Interviewer: How does a small protein grip a surface that mixes acidic helices with greasy side chains and a stretch of beta strand? That is the problem posed by this prefoldin-like target, the prefoldin beta-like protein from Ceraceosorus.

The target sequence is: MSATASTKGASGSTPLSEQQVAQRFQTLRSEMTSIATKISEIEGETEEHRAVIETLKQTAATAPDRKCFRLIGGVLVERKVAEVVPTLEANVASLRQVLEALLQQYKGKEEESQALQKKYQTAQ

The starting minibinder, 88 residues long, is: MKGVKALIKILKLKTAPPLLDESREIIFVVELGGRVFYVLVKKEGDEITADIFVDRELSEEELKEIKEVAEELIEVFKEILEEAEEEQ

The two are predicted to dock like this:
């Protein structure tokens, strides 16, 4: 009784591997595209914050009593620009940390994609 | 045409990745009556606040207009947050 030979006749694990590899490449590419989009958006947000902070720092240096307003629960509360600038700088630092984390995620997926490609290369 | 009607130029950015769930913020650049204002809308815990940065002192009418614009931007911000939560 050699029924085991019939199950091994499709020992081409390659079809299962090829389909799984192709799907993994597509998944990695989709994830990398999504992360790259988020990186671009965070870079834009970071630059917008930095540009605003630069303007406000110049304002605080030349007009230290310049006022700004905070709206809380329908009430405007007056504040000084010079008091807010350090908080805004901390926020930018936080955004830069998010950007760094996204860059590391992207690099990790890029390395996985390259490793997968190298593993399943048929030429070269 | 609406001569002094505010021109709202909104630079909408998607919410930060989940790593910043507790600190979300958007800077809106608003033009109102020939003046440019920066409105920083952010969520701090359960509160949503708007910081309004102006170049010069505002009249009472301008303050009323800026307050109304900031309230609208808070609603836009809430919609952005709700959309982000639904995607999770």
């Amino acid at each position: 009784m050699s029924a085991t030979a019939s199950t091994k006749g499709a020992s081409g694990s390659t079809p299962l591997s090829e389909q799984q590899v192709a799907q993994r490449f597509q998944t990695l590419r989709s994830e990398m595209t999504s992360i790259a989009t988020k990186i671009s958006e965070i870079e834009g947000e970071t630059e917008e914050h930095r540009a605003v902070i630069e303007t406000l720092k110049q304002t605080a240096a030349t007009a230290p009593d310049r006022k700004c307003f905070r709206l809380i629960g329908g009430v405007l509360v007056e504040r000084k620009v010079a008091e807010v600038v350090p908080t805004l700088e901390a926020n930018v630092a936080s955004l830069r940390q998010v950007l760094e984390a996204l860059l590391q995620q992207y690099k990790g997926k890029e390395e996985e994609s390259q490793a997968l490609q190298k593993k399943y290369q048929t030429a070269q | 045409m609406k001569g002094v009607k505010a021109l709202i130029k909104i630079l909408k950015l998607k919410t930060a990745p989940p790593l910043l769930d507790e600190s979300r913020e958007i800077i809106f650049v608003v033009e109102l009556g020939g003046r440019v204002f920066y409105v920083l809308v952010k969520k701090e815990g359960d509160e949503i606040t708007a910081d309004i940065f102006v170049d010069r002192e505002l009249s009472e009418e301008e303050l009323k207009e800026i307050k109304e614009v900031a309230e609208e931007l808070i609603e836009v911000f809430k919609e952005i947050l709700e959309e982000a939560e639904e995607e999770q």

Designer: A binder has to match charges, cover nonpolar surface and satisfy hydrogen-bonding groups, and this one starts without a reliably modeled position on the target. All structures and binding effects here are computed estimates, untested by experiment. Each variant is compared with the parent, the best design up to that point.

Interviewer: What does K9->R do in the binder's first helix?

Designer: It is predicted to be tolerated, with no real gain. The arginine forms a salt bridge with target E48, but that is apparently not enough, and the parent stays.

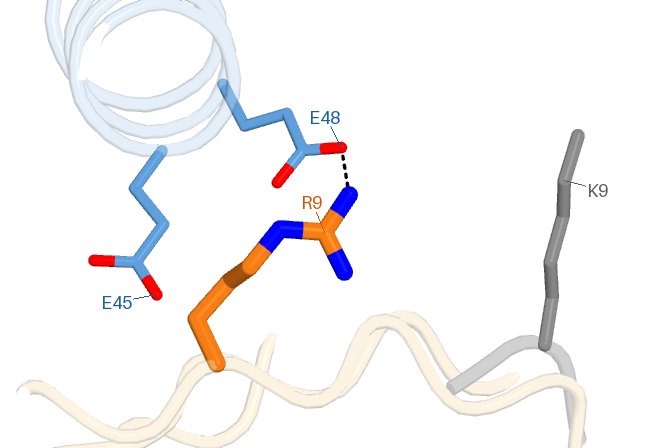
K9->R beside target E45 and E48, with the old binder overlaid on the new pose, the old side chain gray, the new orange and the target blue. These views use one predicted model apiece and draw its polar contacts as dashes; the discussion ignores those that don't recur across predictions.

Interviewer: And T15->S, in the same helix?

Designer: The expected effect is neutral. Serine makes no lasting contact with the target, and the mutation is dropped.

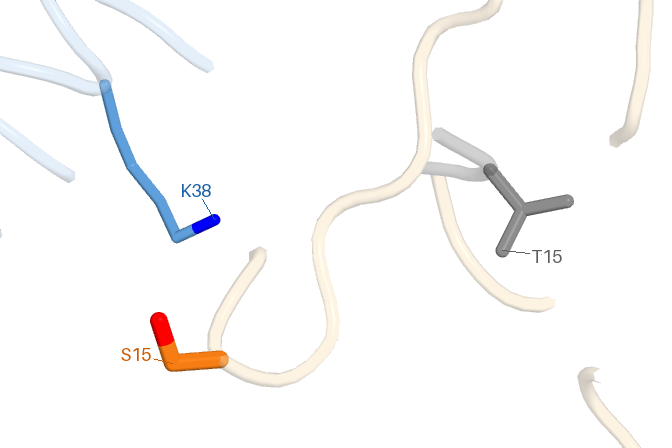
T15->S near target K38, with the old binder overlaid on the new pose.

Interviewer: What about K9->R + V29->T?

Designer: The pair is predicted to be advantageous and becomes the parent. Neither residue consistently touches the target here, so contacts don't explain the gain. K9->R alone is neutral, which hints that the threonine in the first strand matters, though it is never tried alone.

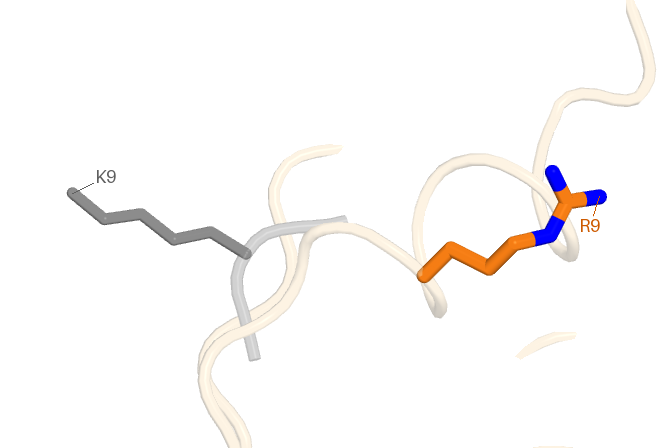
K9->R with the old binder overlaid on the new pose and no target residue close enough to draw.

Interviewer: How does E25->F fare in that strand?

Designer: It is expected to help greatly and is carried forward. The glutamate touches and hydrogen-bonds to target H49, but sits near the like charge of target E45. Phenylalanine lies against target H49, N91 and L95, probably both relieving repulsion and burying nonpolar surface. Binder T15 and P18 also gain contacts with target E41 and I42, respectively.

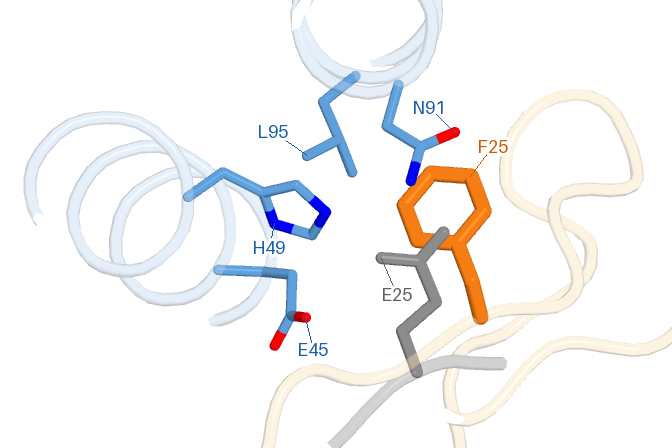
E25->F among target E45, H49, N91 and L95.

Interviewer: And E71->Q, in the binder's second helix?

Designer: That is predicted to be tolerated, and the parent stands. Glutamate grazes target L71 and G74, while glutamine rests more fully on L71. Binder T15 and P18 lose their packing, suggesting it is dispensable.

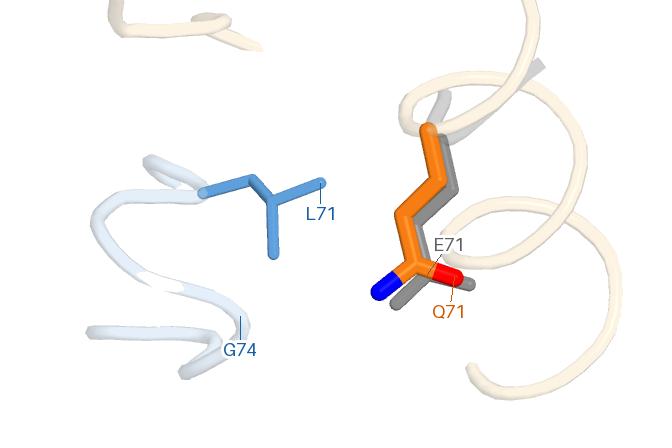
E71->Q beside target L71 and G74.

Interviewer: Does D21->E matter?

Designer: No appreciable change is expected, and it isn't kept. Neither acid at this loop position holds a contact with the target.

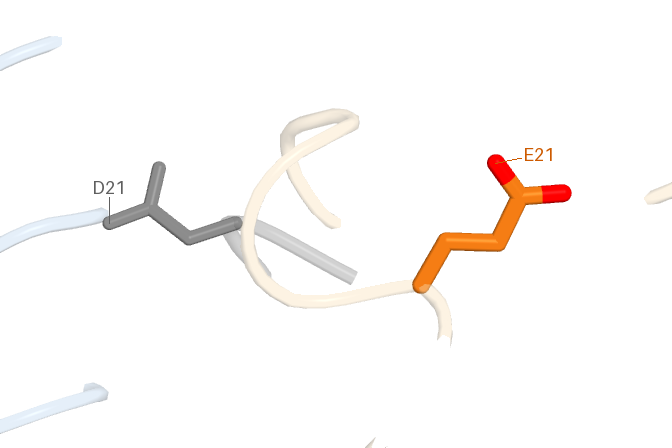
D21->E with the old binder overlaid on the new pose and no target residue in range.

Interviewer: What happens with I27->Y, in the first strand?

Designer: It is predicted to be severely damaging, so isoleucine stays. Isoleucine nestles against target E48, H49 and V52, and its backbone hydrogen-bonds to target E45. Tyrosine keeps only H49 and V52, and the parent's hydrogen bond from binder T29 to target E48 disappears too. The larger ring plausibly pushes the strand out of place.

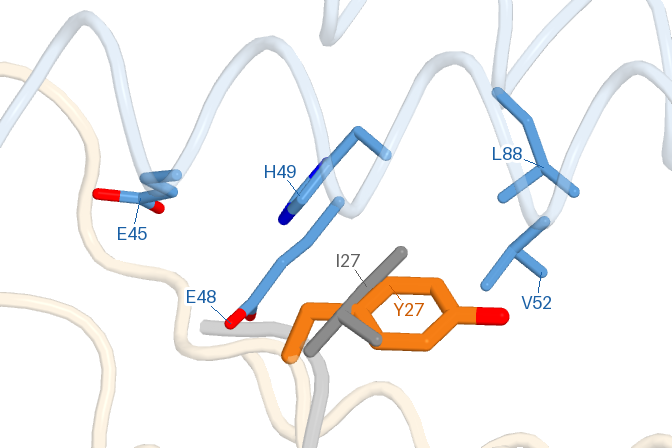
I27->Y among target E45, E48, H49, V52 and L88.

Interviewer: And L40->S + L63->I?

Designer: Together they are expected to hurt, and both are discarded. Position 40, in the second strand, only brushes target L88 and N91 either way, and serine loses a light touch on H49. Position 63, in the second helix, meets target F69 with either residue. These small differences explain little, and neither mutation can be singled out.

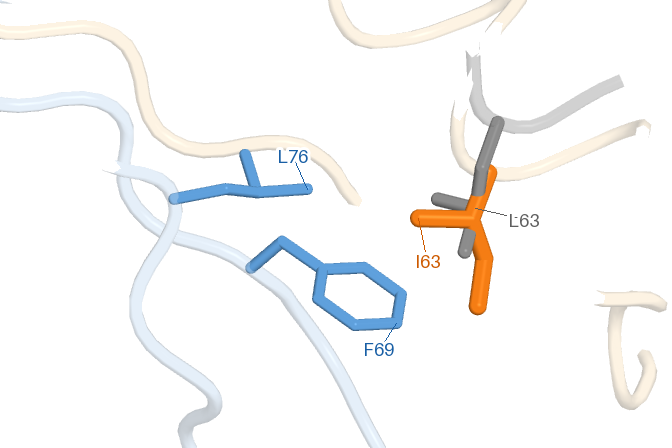
L63->I beside target F69 and L76.

Interviewer: What about F25->Y + D55->K?

Designer: The prediction is heavily damaging, and the parent remains. Tyrosine gains a hydrogen bond to the backbone of target N91 but loses target L95. Lysine, in a loop, keeps the backbone bond to target R66 and adds contact with target T55. Lost nonpolar packing or a positive charge near R66 could each be responsible.

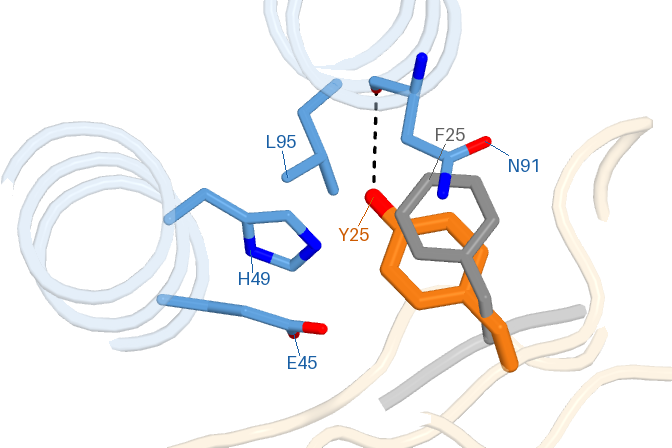
F25->Y among target E45, H49, N91 and L95.

Interviewer: How about L58->I, in that loop?

Designer: This one is expected to help and becomes the parent. Leucine has no regular partner, whereas isoleucine settles against target F69. Binder F53 gains target V52, and binder D55 gains packing with target T55 and a backbone hydrogen bond to T59. Binder T15, P18 and E47 lose some packing, but the branched side chain seems to seat the loop better.

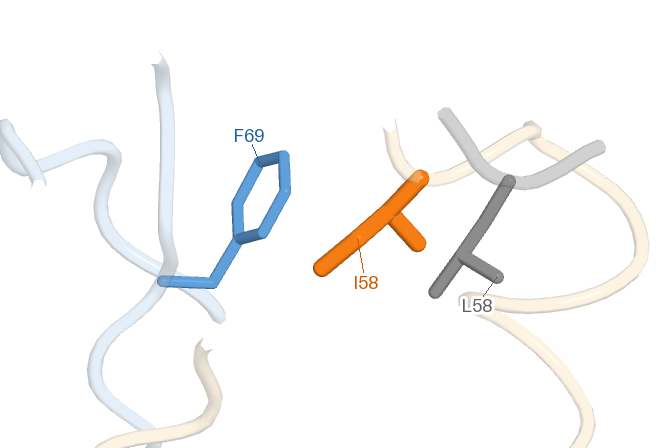
L58->I beside target F69.

Interviewer: And D55->H?

Designer: It is predicted to be damaging and is set aside. Histidine retains target T55 and the backbone bond to R66, but loses the bond to T59. Binder I27 also slips off target E48, suggesting a wider shift.

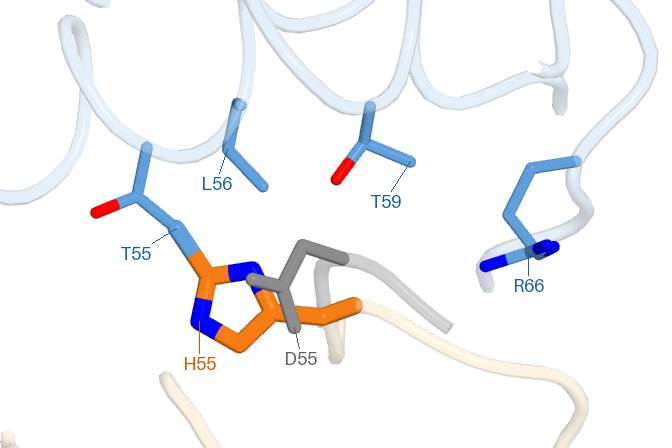
D55->H among target T55, L56, T59 and R66.

Interviewer: What does V54->S do next door?

Designer: It should be tolerated, by the prediction, and the parent is unchanged. Valine only skims target L56, R66 and V81, and serine still skims L56 and V81, so little seems at stake.

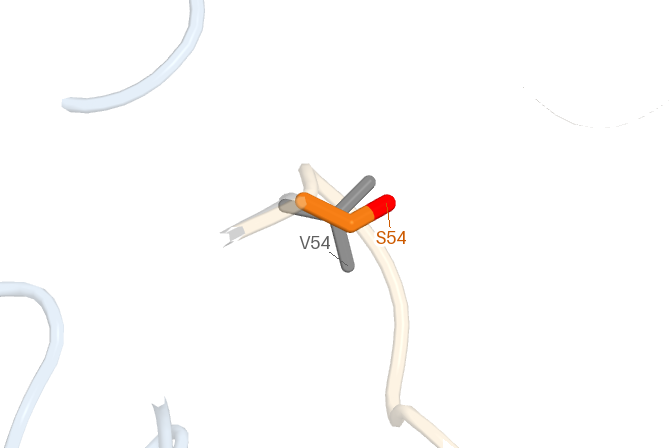
V54->S with no target residue near enough to draw.

Interviewer: And L11->S, in the first helix?

Designer: The predicted effect is negligible, so leucine stays. Neither side chain engages the target consistently.

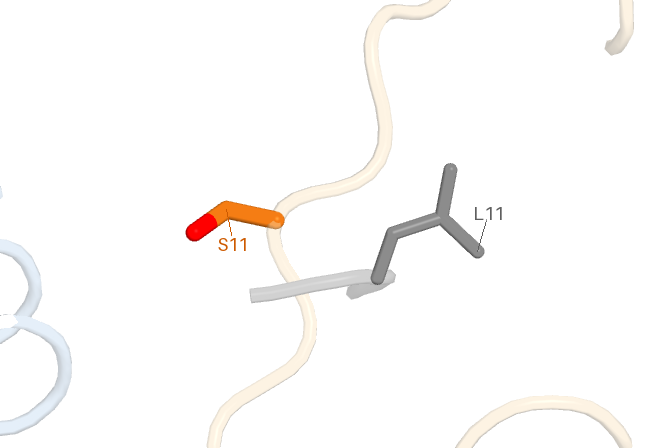
L11->S with the old binder overlaid on the new pose and no target residue nearby.

Interviewer: What about F53->Y, in the third strand?

Designer: That is expected to hurt and isn't adopted. Phenylalanine sits among target V52, L56, C68, V84 and L88. Tyrosine loses V52, and binder D55 loses its bond to target T59, although binder E47 regains target I72. A hydroxyl is probably unwelcome in such a nonpolar pocket.

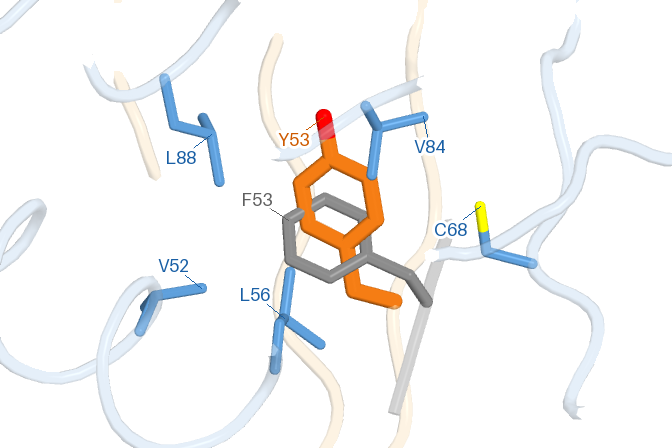
F53->Y among target V52, L56, C68, V84 and L88.

Interviewer: And D55->P?

Designer: Proline is predicted to be damaging, so aspartate stays. Target T55 and R66 remain in contact, but the bond to T59 goes, and binder I58 leaves target F69. As with histidine, the loop seems to sit less well.

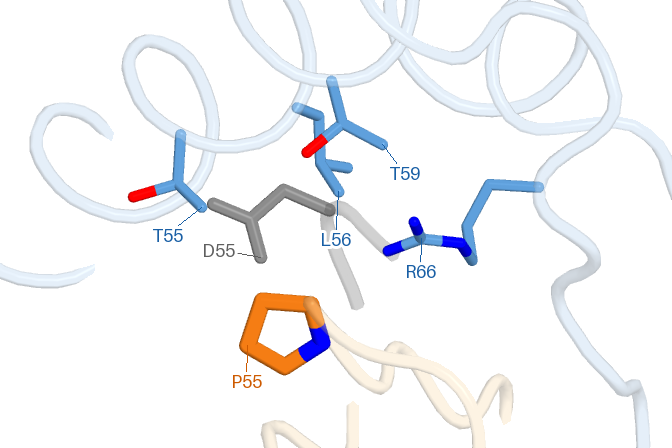
D55->P among target T55, L56, T59 and R66.

Interviewer: How does K67->A fare in the second helix?

Designer: It is predicted to be tolerated, without displacing the parent. Lysine lies against target L71 and L76 and hydrogen-bonds to the backbone of G74. Alanine keeps only L76, but binder E71 picks up target L71, perhaps compensating.

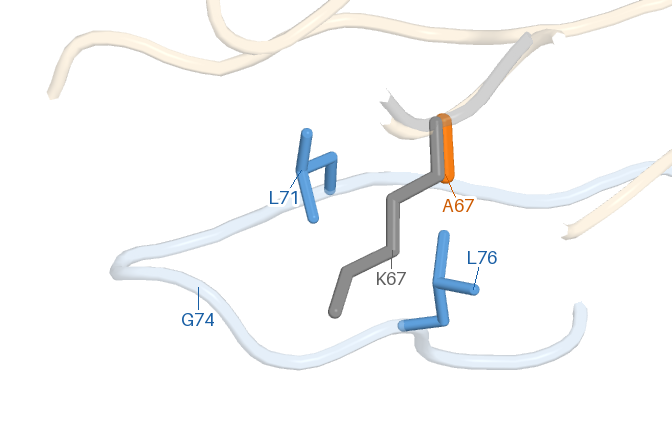
K67->A beside target L71, G74 and L76.

Interviewer: And L40->N + R56->E?

Designer: They are expected to hurt badly, and neither is kept. Asparagine turns light contacts into packing with target L88 and a hydrogen bond to N91, while loop position 56 only grazes target R66 with either charge. Binder D55 loses its bond to target T59, but the contacts hardly explain so large a drop. Both variants that make position 40 polar fare poorly, perhaps by disturbing the binder's fold, but each carries another mutation.

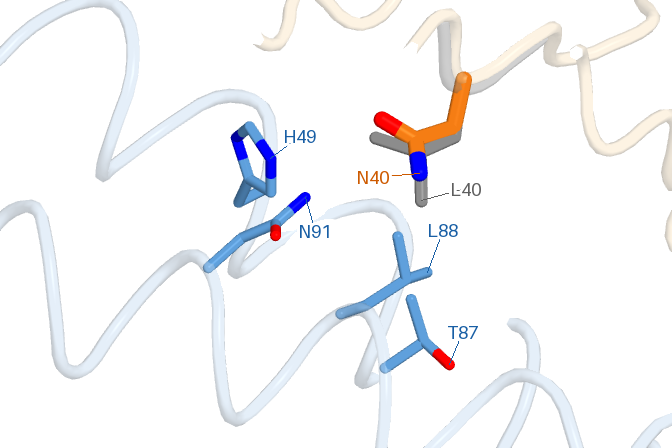
L40->N among target H49, T87, L88 and N91.

Interviewer: Which design comes out best overall?

Designer: The one carrying K9->R + E25->F + V29->T + L58->I. It is predicted to bind far better than the start, with a confidently modeled interface.

Its sequence is: MKGVKALIRILKLKTAPPLLDESRFIIFTVELGGRVFYVLVKKEGDEITADIFVDREISEEELKEIKEVAEELIEVFKEILEEAEEEQ

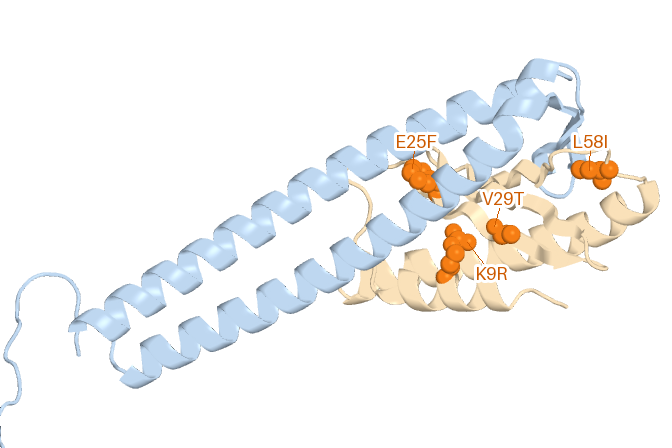
The final complex, with the target pale blue, the binder pale orange and the changed side chains as orange spheres.

Interviewer: So what does this target want from a binder?

Designer: The predictions favor nonpolar side chains of the right shape: phenylalanine at binder 25 against target H49, N91 and L95, isoleucine at 27 against H49 and V52, phenylalanine at 53 in the nonpolar pocket, and isoleucine at 58 against target F69. Aspartate is favored at 55, where the backbone bonds to target T59 and R66.

The model also pairs the backbone of binder A50 and I52 with target L71 and F69, strand to strand. Salt bridges join binder R9, D51 and E57 to target E45, R70 and R66, respectively, and binder T29 hydrogen-bonds to target E48, though the separate value of these contacts is unknown.

The predictions argue against an acid at binder 25, tyrosine at 27 or 53, and histidine or proline at 55. Polar residues at 40 and tyrosine at 25 are suspect, though seen only in pairs. Binder positions 11, 15, 21, 54, 67 and 71 appear more forgiving.